# Antibody substitutions against a Chloroflexota DUF2470 protein

The target was a DUF2470 domain-containing protein from Chloroflexota.

Target sequence: MCTMIAERASIQGSGKTEKAWISIDSCDIYYDHPDHVDSEHAITLSFSNQIDPINSRISLELTPESAKEIITKIKAALSKGDSLER

Starting Fv, numbered sequentially along each chain: VH: QVQLQESGPGLVKPSETLSLTCTVSGGSLLSRDYGLGWIRQPPGKGLEWIGSIYRRGRTNYNPSLKSRVTISVDTSKNQFSLKMNSMTAADTAVYYCARIFIFLSPKNVNIPYELFDYWGQGTLVTVSS VL: QSALTQPPSVSGAPGQRVAISCTGSSANIGAGGGVHWYQQLPRTAPKLLIYGNNIRLSGVPDRFSGSQSGTSASLVITGLQPEDEADYFCQSTESSTRRLVFGTGTKVTVL

Predicted complex (target, then binder):
């Protein structure tokens, strides 16, 4: 079952699928066993639109170390962006 | 396009074991988002969930059937199977395989919803001597 | 008893409104297990109509709507049409066991 560790972020954004950009409003964040990454544990990011969950999924599986690196670089990019706006 | 197709014998003698297979095409069998299930419907009656199988081999069964049901998957053939022991006339039904879509409740991330988004066309199994 | 309770039948004339109730318990619908609805046309497999209480599957007419309150749910068909004549089943999940449970089924007749 996939309910032991899951967090949810409410977001506003869009993600590109093979066919189109789709609107996304939610990211479910799992910590458990991955299906597609060679690691005992992974962070899975599951982006969706709650108006139509069946047709609006974009997922990534990341090693825990990769997830930490992304968090660090997102923070850095946001900080640089804030400096440009004053 | 995901498609599911049941196959197996249409006639089973009392006390024997039913063995059905479902072939899945157009997608992967099991994932965080998808499970697979078996449902049956006696002629003119309602739907009864038999059991489900999920990623990493986890299963869940209807408690009224659990003692005689086994669901398994063969990923090399894109198939999953139902075995049901000790068949009786009461087990005469149309048997469906179906894909389970899993998503977390919009209001509570700790509550997964599970629902059947694609169904096979069903196969009638008659238990008769 | 593991089934969700539905009326055996409901009927209406073309253009009218019918409602189908689905009554569960504190262990399933009342625990937030979600309610999903299936239409079964004669001699066919069921097909998903509504899931997550009120989300219509793509291609389902907006005259179909779902709601949930307490331990019960409802499927409403407005503007009833002859092609809506079918059996309708609700389905939910028992929260603590993750067991799936169907309703008893409702035949909708268009008069």
């Amino acid at each position: 079952m996939c309910t032991m560790i899951a967090e949810r972020a409410s977001i506003q954004g869009s993600g590109k699928t093979e066919k189109a950009w789709i609107s996304i409003d939610s990211c479910d964040i799992y910590y458990d066993h991955p299906d597609h990454v060679d690691s005992e544990h992974a962070i899975t990011l599951s982006f969706s639109n709650q108006i139509d969950p069946i047709n609006s999924r974009i997922s990534l599986e990341l090693t825990p170390e990769s997830a930490k690196e992304i968090i660090t670089k997102i923070k850095a990019a946001l900080s640089k962006g804030d400096s440009l706006e004053r | 396009q995901v498609q599911l197709q049941e196959s197996g014998p249409g006639l089973v003698k009392p006390s024997e074991t039913l063995s059905l297979t479902c072939t899945v095409s157009g997608g992967s069998l099991l994932s965080r988002d998808y499970g697979l299930g078996w449902i049956r419907q006696p002629p003119g009656k309602g739907l009864e969930w038999i059991g489900s199988i999920y990623r990493r081999g986890r299963t869940n069964y209807n408690p009224s059937l659990k003692s005689r049901v086994t669901i398994s998957v063969d990923t090399s053939k894109n198939q999953f199977s139902l075995k049901m022991n000790s068949m009786t006339a009461a087990d005469t039904a149309v048997y469906y395989c179906a894909r389970i879509f899993i998503f977390l409740s919009p209001k509570n991330v700790n509550i997964p919803y599970e629902l059947f988004d694609y169904w096979g066309q069903g196969t009638l199994v008659t238990v008769s001597s | 008893q593991s089934a969700l309770t539905q009326p055996p039948s409901v009927s209406g004339a073309p253009g009218q409104r019918v409602a189908i109730s689905c009554t569960g318990s504190s262990a399933n619908i009342g625990a937030g297990g979600g309610v999903h609805w299936y239409q079964q046309l004669p001699r066919t497999a069921p097909k998903l109509l509504i899931y997550g209480n009120n989300i219509r599957l793509s291609g389902v007419p907006d005259r179909f709507s779902g709601s949930q309150s307490g331990t019960s749910a409802s499927l409403v068909i407005t503007g009833l049409q002859p092609e809506d004549e079918a059996d309708y089943f609700c389905q939910s999940t028992e929260s603590s066991t993750r067991r799936l449970v169907f309703g008893t089924g409702t035949k909708v007749t268009v008069l």

All structures and binding effects described here came from computational prediction, not from experiment.

## Heavy Arg56Leu and Pro106Gly

Heavy Arg56Leu with Pro106Gly was predicted to bind far worse than the starting design, which remained the parent. In CDR-H2, Arg56 had rested against target His33, while the Pro106 backbone in CDR-H3 had hydrogen-bonded to target Arg8. Glycine may have loosened the loop, but the candidate could not be placed reliably.

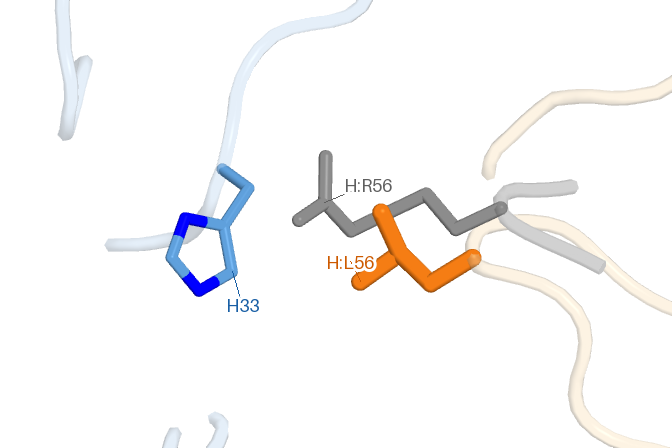
Heavy Arg56Leu beside target His33, with the old side chain gray, the new one orange and the target blue. The close-ups each come from a single predicted structure, whose polar contacts are dashed; the text counts only contacts that most of the models share.

## Heavy Ile102Leu and light Ile55Arg

Pairing heavy Ile102Leu with light Ile55Arg was expected to reduce affinity sharply. Heavy residue 102 went from grazing target Arg57 to contacting Met1. In CDR-L2, arginine bonded to target Gln50 instead of covering Pro53, perhaps a poor exchange for nonpolar packing.

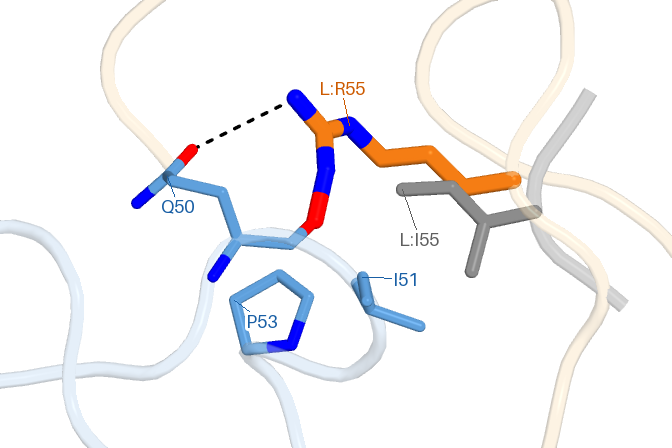
Light Ile55Arg with target Gln50, Ile51 and Pro53.

## Heavy Arg55Asn and light Arg98Ile

The candidate carrying heavy Arg55Asn and light Arg98Ile ranked lower. Heavy Arg55 had formed salt bridges with target Asp32 and Asp35 and bonded to the His33 backbone; asparagine offered only a hydrogen bond to Asp35. Light residue 98, in CDR-L3, made no stable contact either way, so the lost salt bridges seemed the likelier cause.

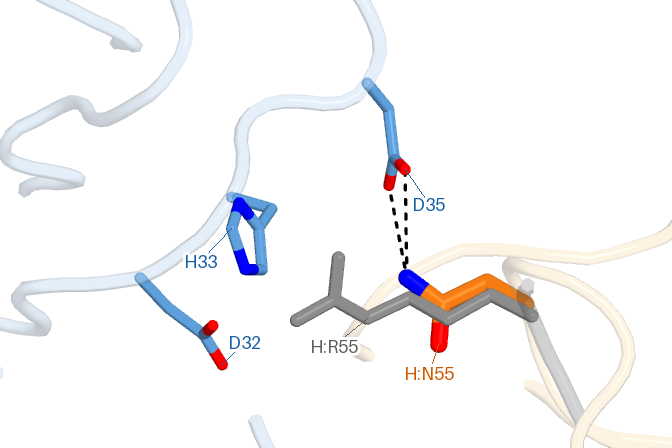
Heavy Arg55Asn with target Asp32, His33 and Asp35.

## Heavy Phe101Leu and Phe103Met

Heavy Phe101Leu plus Phe103Met was computed to be strongly unfavorable. Both CDR-H3 rings had lain against target Pro53, with Phe101 also reaching target Ile54 and Arg57. No dependable pose emerged to show what their replacements did.

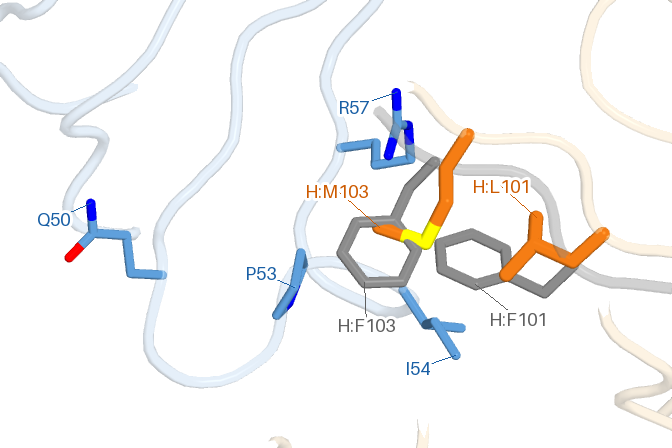
Heavy Phe101Leu and Phe103Met near target Gln50, Pro53, Ile54 and Arg57.

## Heavy Leu104Ile and Pro112Asp

With heavy Leu104Ile and Pro112Asp in CDR-H3, the antibody was expected to be a much weaker binder. Leu104 had packed against target Asp28 and Tyr30 and bonded through its backbone to Arg8, whereas heavy Pro112 had no consistent partner. The new pose was too uncertain to interpret.

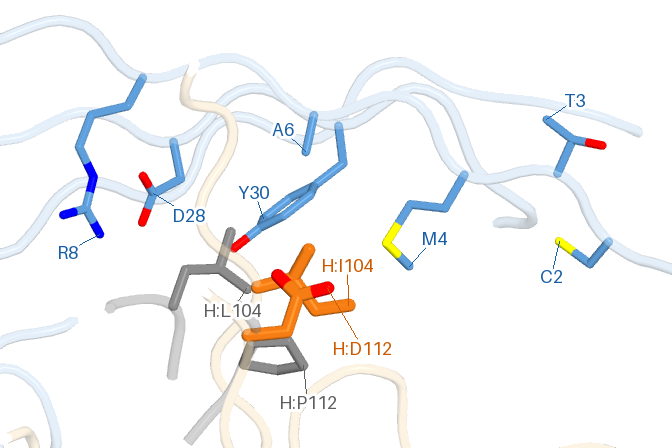
Heavy Leu104Ile and Pro112Asp near target Met4, Arg8, Asp28 and Tyr30.

## Heavy Pro106Ala and light Tyr51Asn

Heavy Pro106Ala with light Tyr51Asn ranked far lower. The framework tyrosine had covered target Pro53 and Ile54 and hydrogen-bonded to Asp52 and the Ile54 backbone; the shorter asparagine only brushed Pro53. Heavy residues 104 to 106 also lost their backbone bonds to target Arg8, and new contacts elsewhere apparently could not compensate.

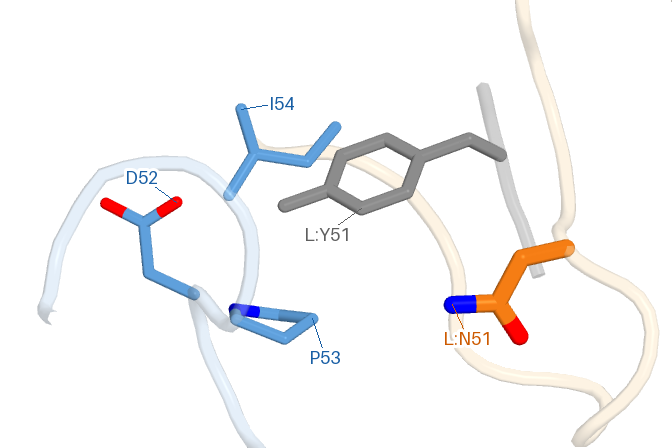
Light Tyr51Asn with target Asp52, Pro53 and Ile54.

## Heavy Arg58Val and light Arg98Val

Heavy Arg58Val and light Arg98Val left predicted affinity essentially unchanged, and the parent was retained. Heavy Arg58, in CDR-H2, had only skimmed target Cys2, and neither valine engaged the target steadily, suggesting that both positions were peripheral in this parent.

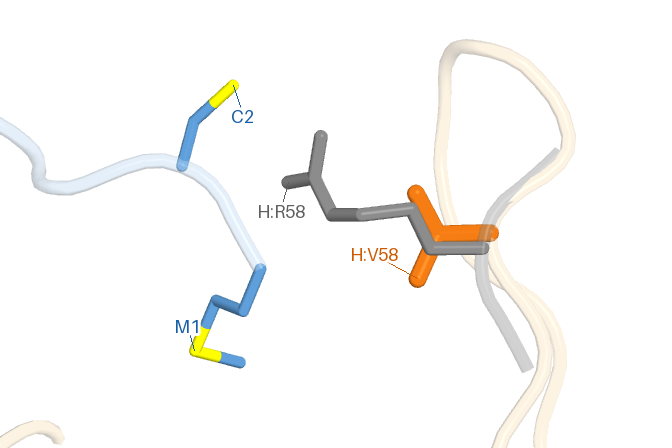
Heavy Arg58Val near target Met1 and Cys2.

## Heavy Phe101Val and Pro112Ile

Heavy Phe101Val with Pro112Ile was predicted to bind better and became the parent. Valine kept only the contact with target Ile54, while isoleucine found nonpolar packing on target Met4. Heavy Phe103 now reached target Ile54, and the backbones of heavy Ile102 and Arg32 gained bonds to target Arg57 and Asp35, respectively. The smaller valine may have let CDR-H3 settle closer, though neither substitution was tested alone.

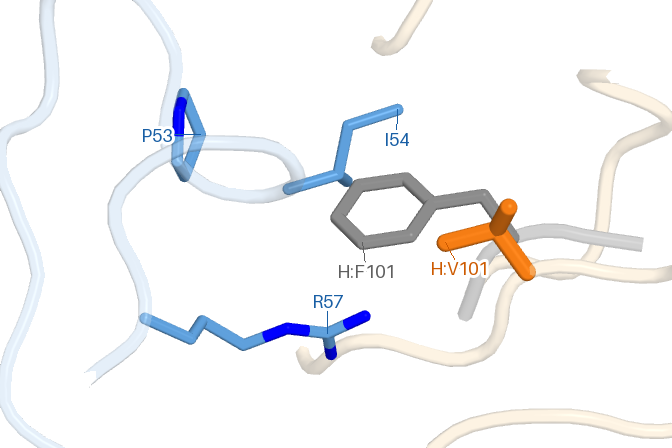
Heavy Phe101Val with target Pro53, Ile54 and Arg57.

## Heavy Val101Arg and light Arg98Lys

Against the new parent, heavy Val101Arg with light Arg98Lys ranked far lower. Heavy Arg101 bonded to the target Ile54 backbone but brought positive charge near target Arg57, which lost its bond to heavy Ile102. Repulsion was a plausible cause, although the lysine also gave up a contact that light Arg98 made with target Met1 in this parent.

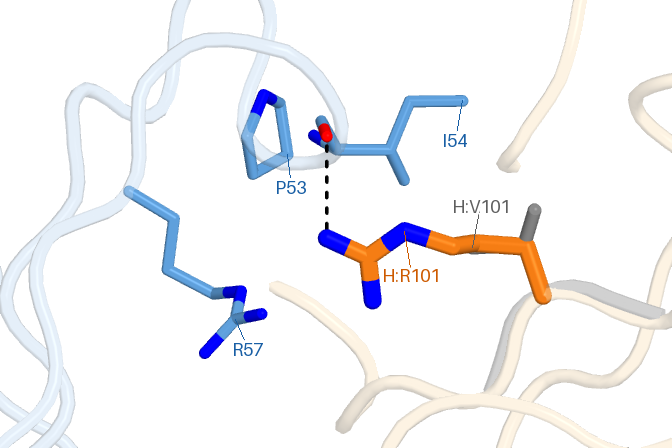
Heavy Val101Arg beside target Pro53, Ile54 and Arg57.

## Heavy Pro106Trp and light Arg98Val

Introducing heavy Pro106Trp and light Arg98Val was expected to reduce affinity greatly. Tryptophan spread over target Ala6, Glu7, Arg8, Asp28 and Tyr30, but the backbone bonds from heavy residues 104 and 106 to Arg8 disappeared, as did heavy Leu104's packing. The bulky ring seemed to displace its neighbor from the target strands. Light residue 98 also lost target Met1.

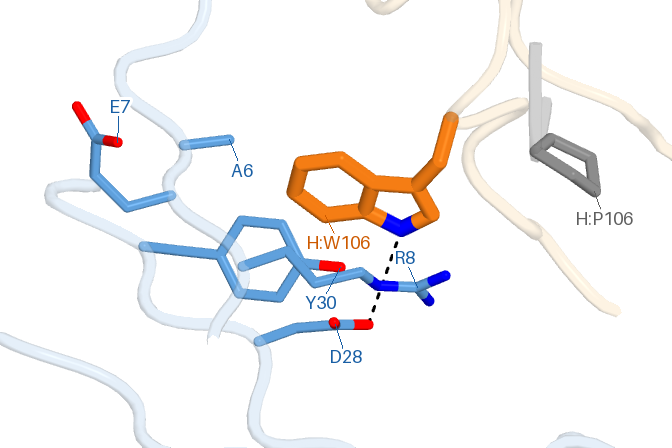
Heavy Pro106Trp near target Arg8, Asp28 and Tyr30, with the old binder superimposed on the new pose.

## Heavy Tyr54Asp and Arg58Tyr

The CDR-H2 pair, heavy Tyr54Asp and Arg58Tyr, was computed to be highly unfavorable. Residue 58 lost the packing against target Met1 that it had in this parent, and residue 54 had no stable contact before or after. These small changes did not explain so large a drop.

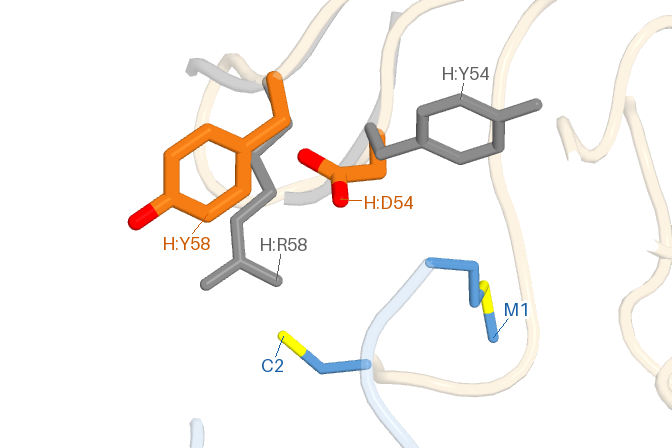
Heavy Tyr54Asp and Arg58Tyr with target Met1 and Cys2.

## Heavy Tyr54His and Phe103Tyr

Heavy Tyr54His with Phe103Tyr was expected to enhance affinity, and both substitutions were carried forward. Tyrosine preserved the aromatic packing on target Pro53 and Ile54, histidine found no steady partner, and heavy Ile112 lost its contact with target Met4. The contacts left the gain unexplained.

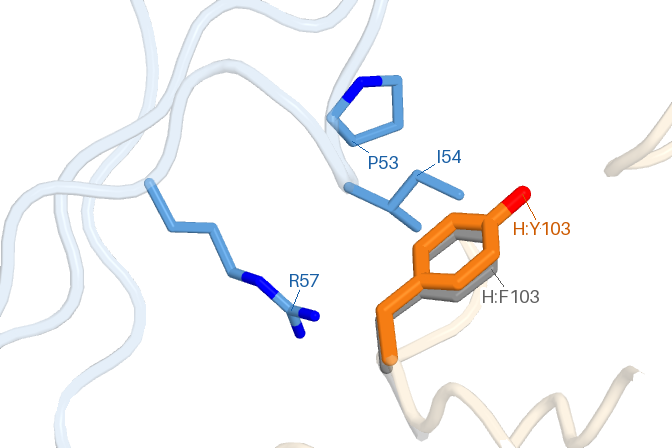
Heavy Phe103Tyr with target Pro53, Ile54 and Arg57.

## Heavy Tyr103Leu and Val109His

Heavy Tyr103Leu plus Val109His was predicted to bind much worse than the updated parent. Leucine still touched target Pro53 and Ile54. Farther along CDR-H3, histidine kept valine's contacts with target Ala6 and Arg8, adding Glu7 and a bond to the Ala6 backbone. The contacts showed no obvious cost, though losing a ring or burying a polar group might have mattered.

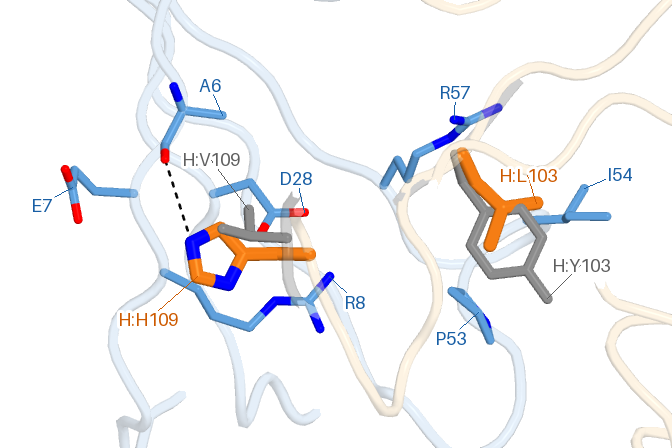
Heavy Tyr103Leu and Val109His with target Ala6, Glu7, Arg8, Pro53 and Ile54.

## Heavy Arg55Val and Leu104Ile

A much weaker binder was expected from heavy Arg55Val with Leu104Ile. Valine touched target Asp35 but could form neither salt bridge. Isoleucine held on to target Arg8 and Tyr30 but lost Asp28, and heavy Arg32 lost its bond to target Thr44. The missing charge and the altered branching could both have contributed.

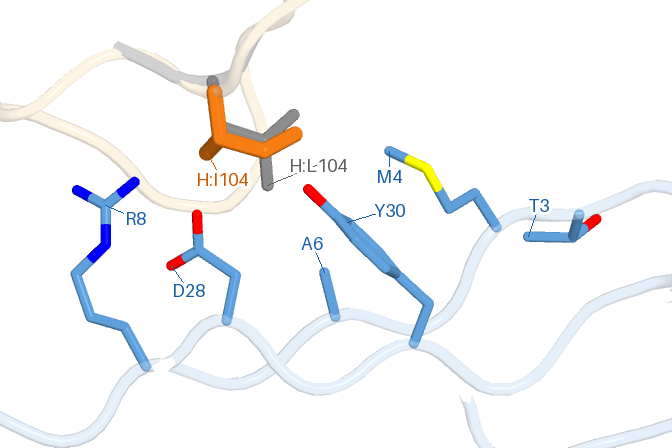
Heavy Leu104Ile with target Arg8, Asp28 and Tyr30.

## Heavy Arg32Gln and Tyr103Ile

The heavy Arg32Gln and Tyr103Ile candidate ranked far lower. In CDR-H1, Arg32 had packed against target Tyr30 and Thr44, formed a salt bridge with Asp32 and hydrogen-bonded to Thr44 and Asp35. Neutral glutamine retained only Tyr30, while isoleucine scarcely reached target Pro53, Ile54 and Arg57, so both patches probably suffered.

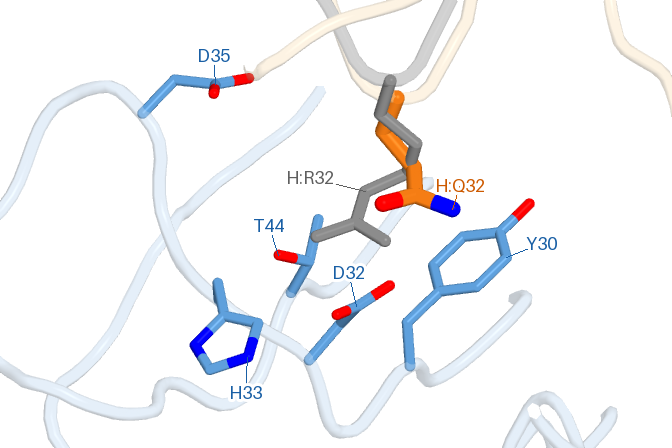
Heavy Arg32Gln with target Tyr30, Asp32, Asp35 and Thr44.

## Heavy Arg32Ser and Leu104Tyr

Combining heavy Arg32Ser and Leu104Tyr was computed to be very unfavorable. Serine kept only its backbone bond to target Asp35. Tyrosine contacted target Met4 and Tyr30 but surrendered the Asp28 packing and the bond to Arg8, suggesting that it was too large for leucine's place.

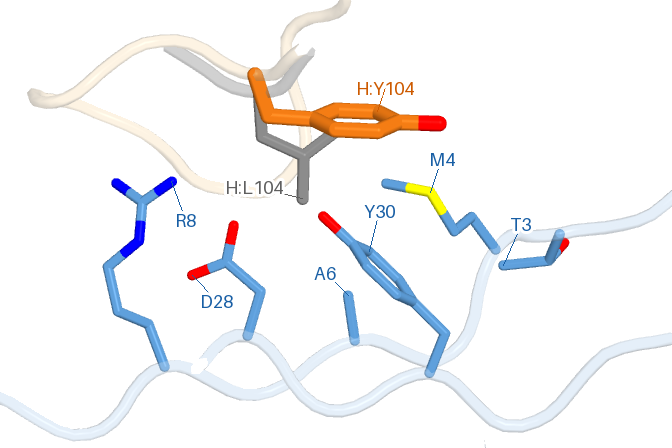
Heavy Leu104Tyr with target Met4, Arg8, Asp28 and Tyr30.

## Heavy Arg56Pro and Tyr103Arg

Heavy Arg56Pro with Tyr103Arg was predicted to bind far worse. Proline lost the contact with target His33, and the new arginine left target Pro53 and Ile54 to lie against Arg57, a likely source of repulsion. Heavy Asp33's packing and Ile102's backbone bond to that target arginine vanished, along with light Tyr51's bond to target Asp52.

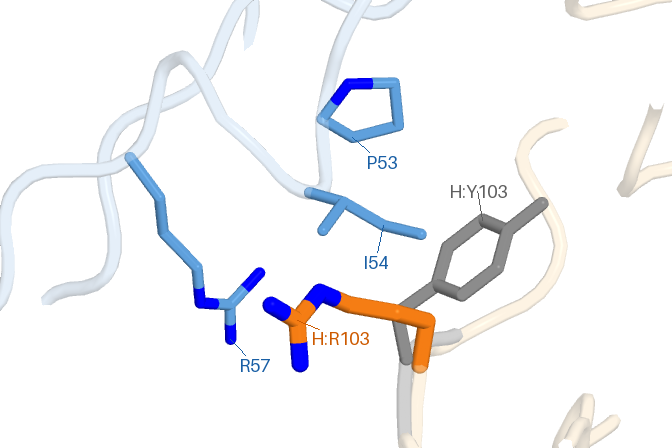
Heavy Tyr103Arg beside target Pro53, Ile54 and Arg57.

## Heavy Tyr54His, Phe101Val, Phe103Tyr and Pro112Ile together

The best design carried these four heavy substitutions and an unchanged light chain. It ranked far higher than the start, with a confidently modelled interface.

Final sequence: VH: QVQLQESGPGLVKPSETLSLTCTVSGGSLLSRDYGLGWIRQPPGKGLEWIGSIHRRGRTNYNPSLKSRVTISVDTSKNQFSLKMNSMTAADTAVYYCARIVIYLSPKNVNIIYELFDYWGQGTLVTVSS VL: QSALTQPPSVSGAPGQRVAISCTGSSANIGAGGGVHWYQQLPRTAPKLLIYGNNIRLSGVPDRFSGSQSGTSASLVITGLQPEDEADYFCQSTESSTRRLVFGTGTKVTVL

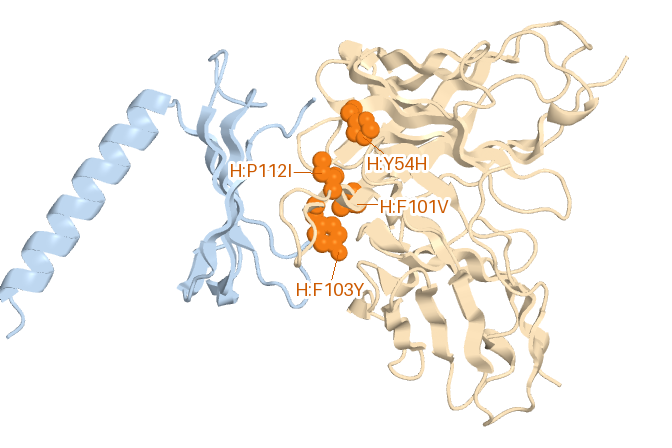
The final complex, with the target pale blue, the binder pale orange and the substituted side chains as orange spheres.

## What the predictions favored

Because substitutions came in pairs, preferences at single positions remained inferences. The predictions favored complementary charges: heavy Arg32 and Arg55 facing the acidic patch of target Asp32 and Asp35, and heavy Asp33, never varied, facing target Arg57.

Along the target strands, they favored heavy Leu104 on Asp28 and Tyr30, heavy Val109 on Ala6 and Arg8, and a heavy Leu104, Ser105 and Pro106 backbone positioned to bond with Arg8. Around target Pro53 and Ile54, they favored a small nonpolar residue at heavy 101, an aromatic ring at heavy 103, and light Tyr51 and Ile55.

They argued against putting positive charge near target Arg57, removing the salt-bridging arginines, or replacing heavy Leu104 or Pro106, even when a larger side chain made new contacts of its own.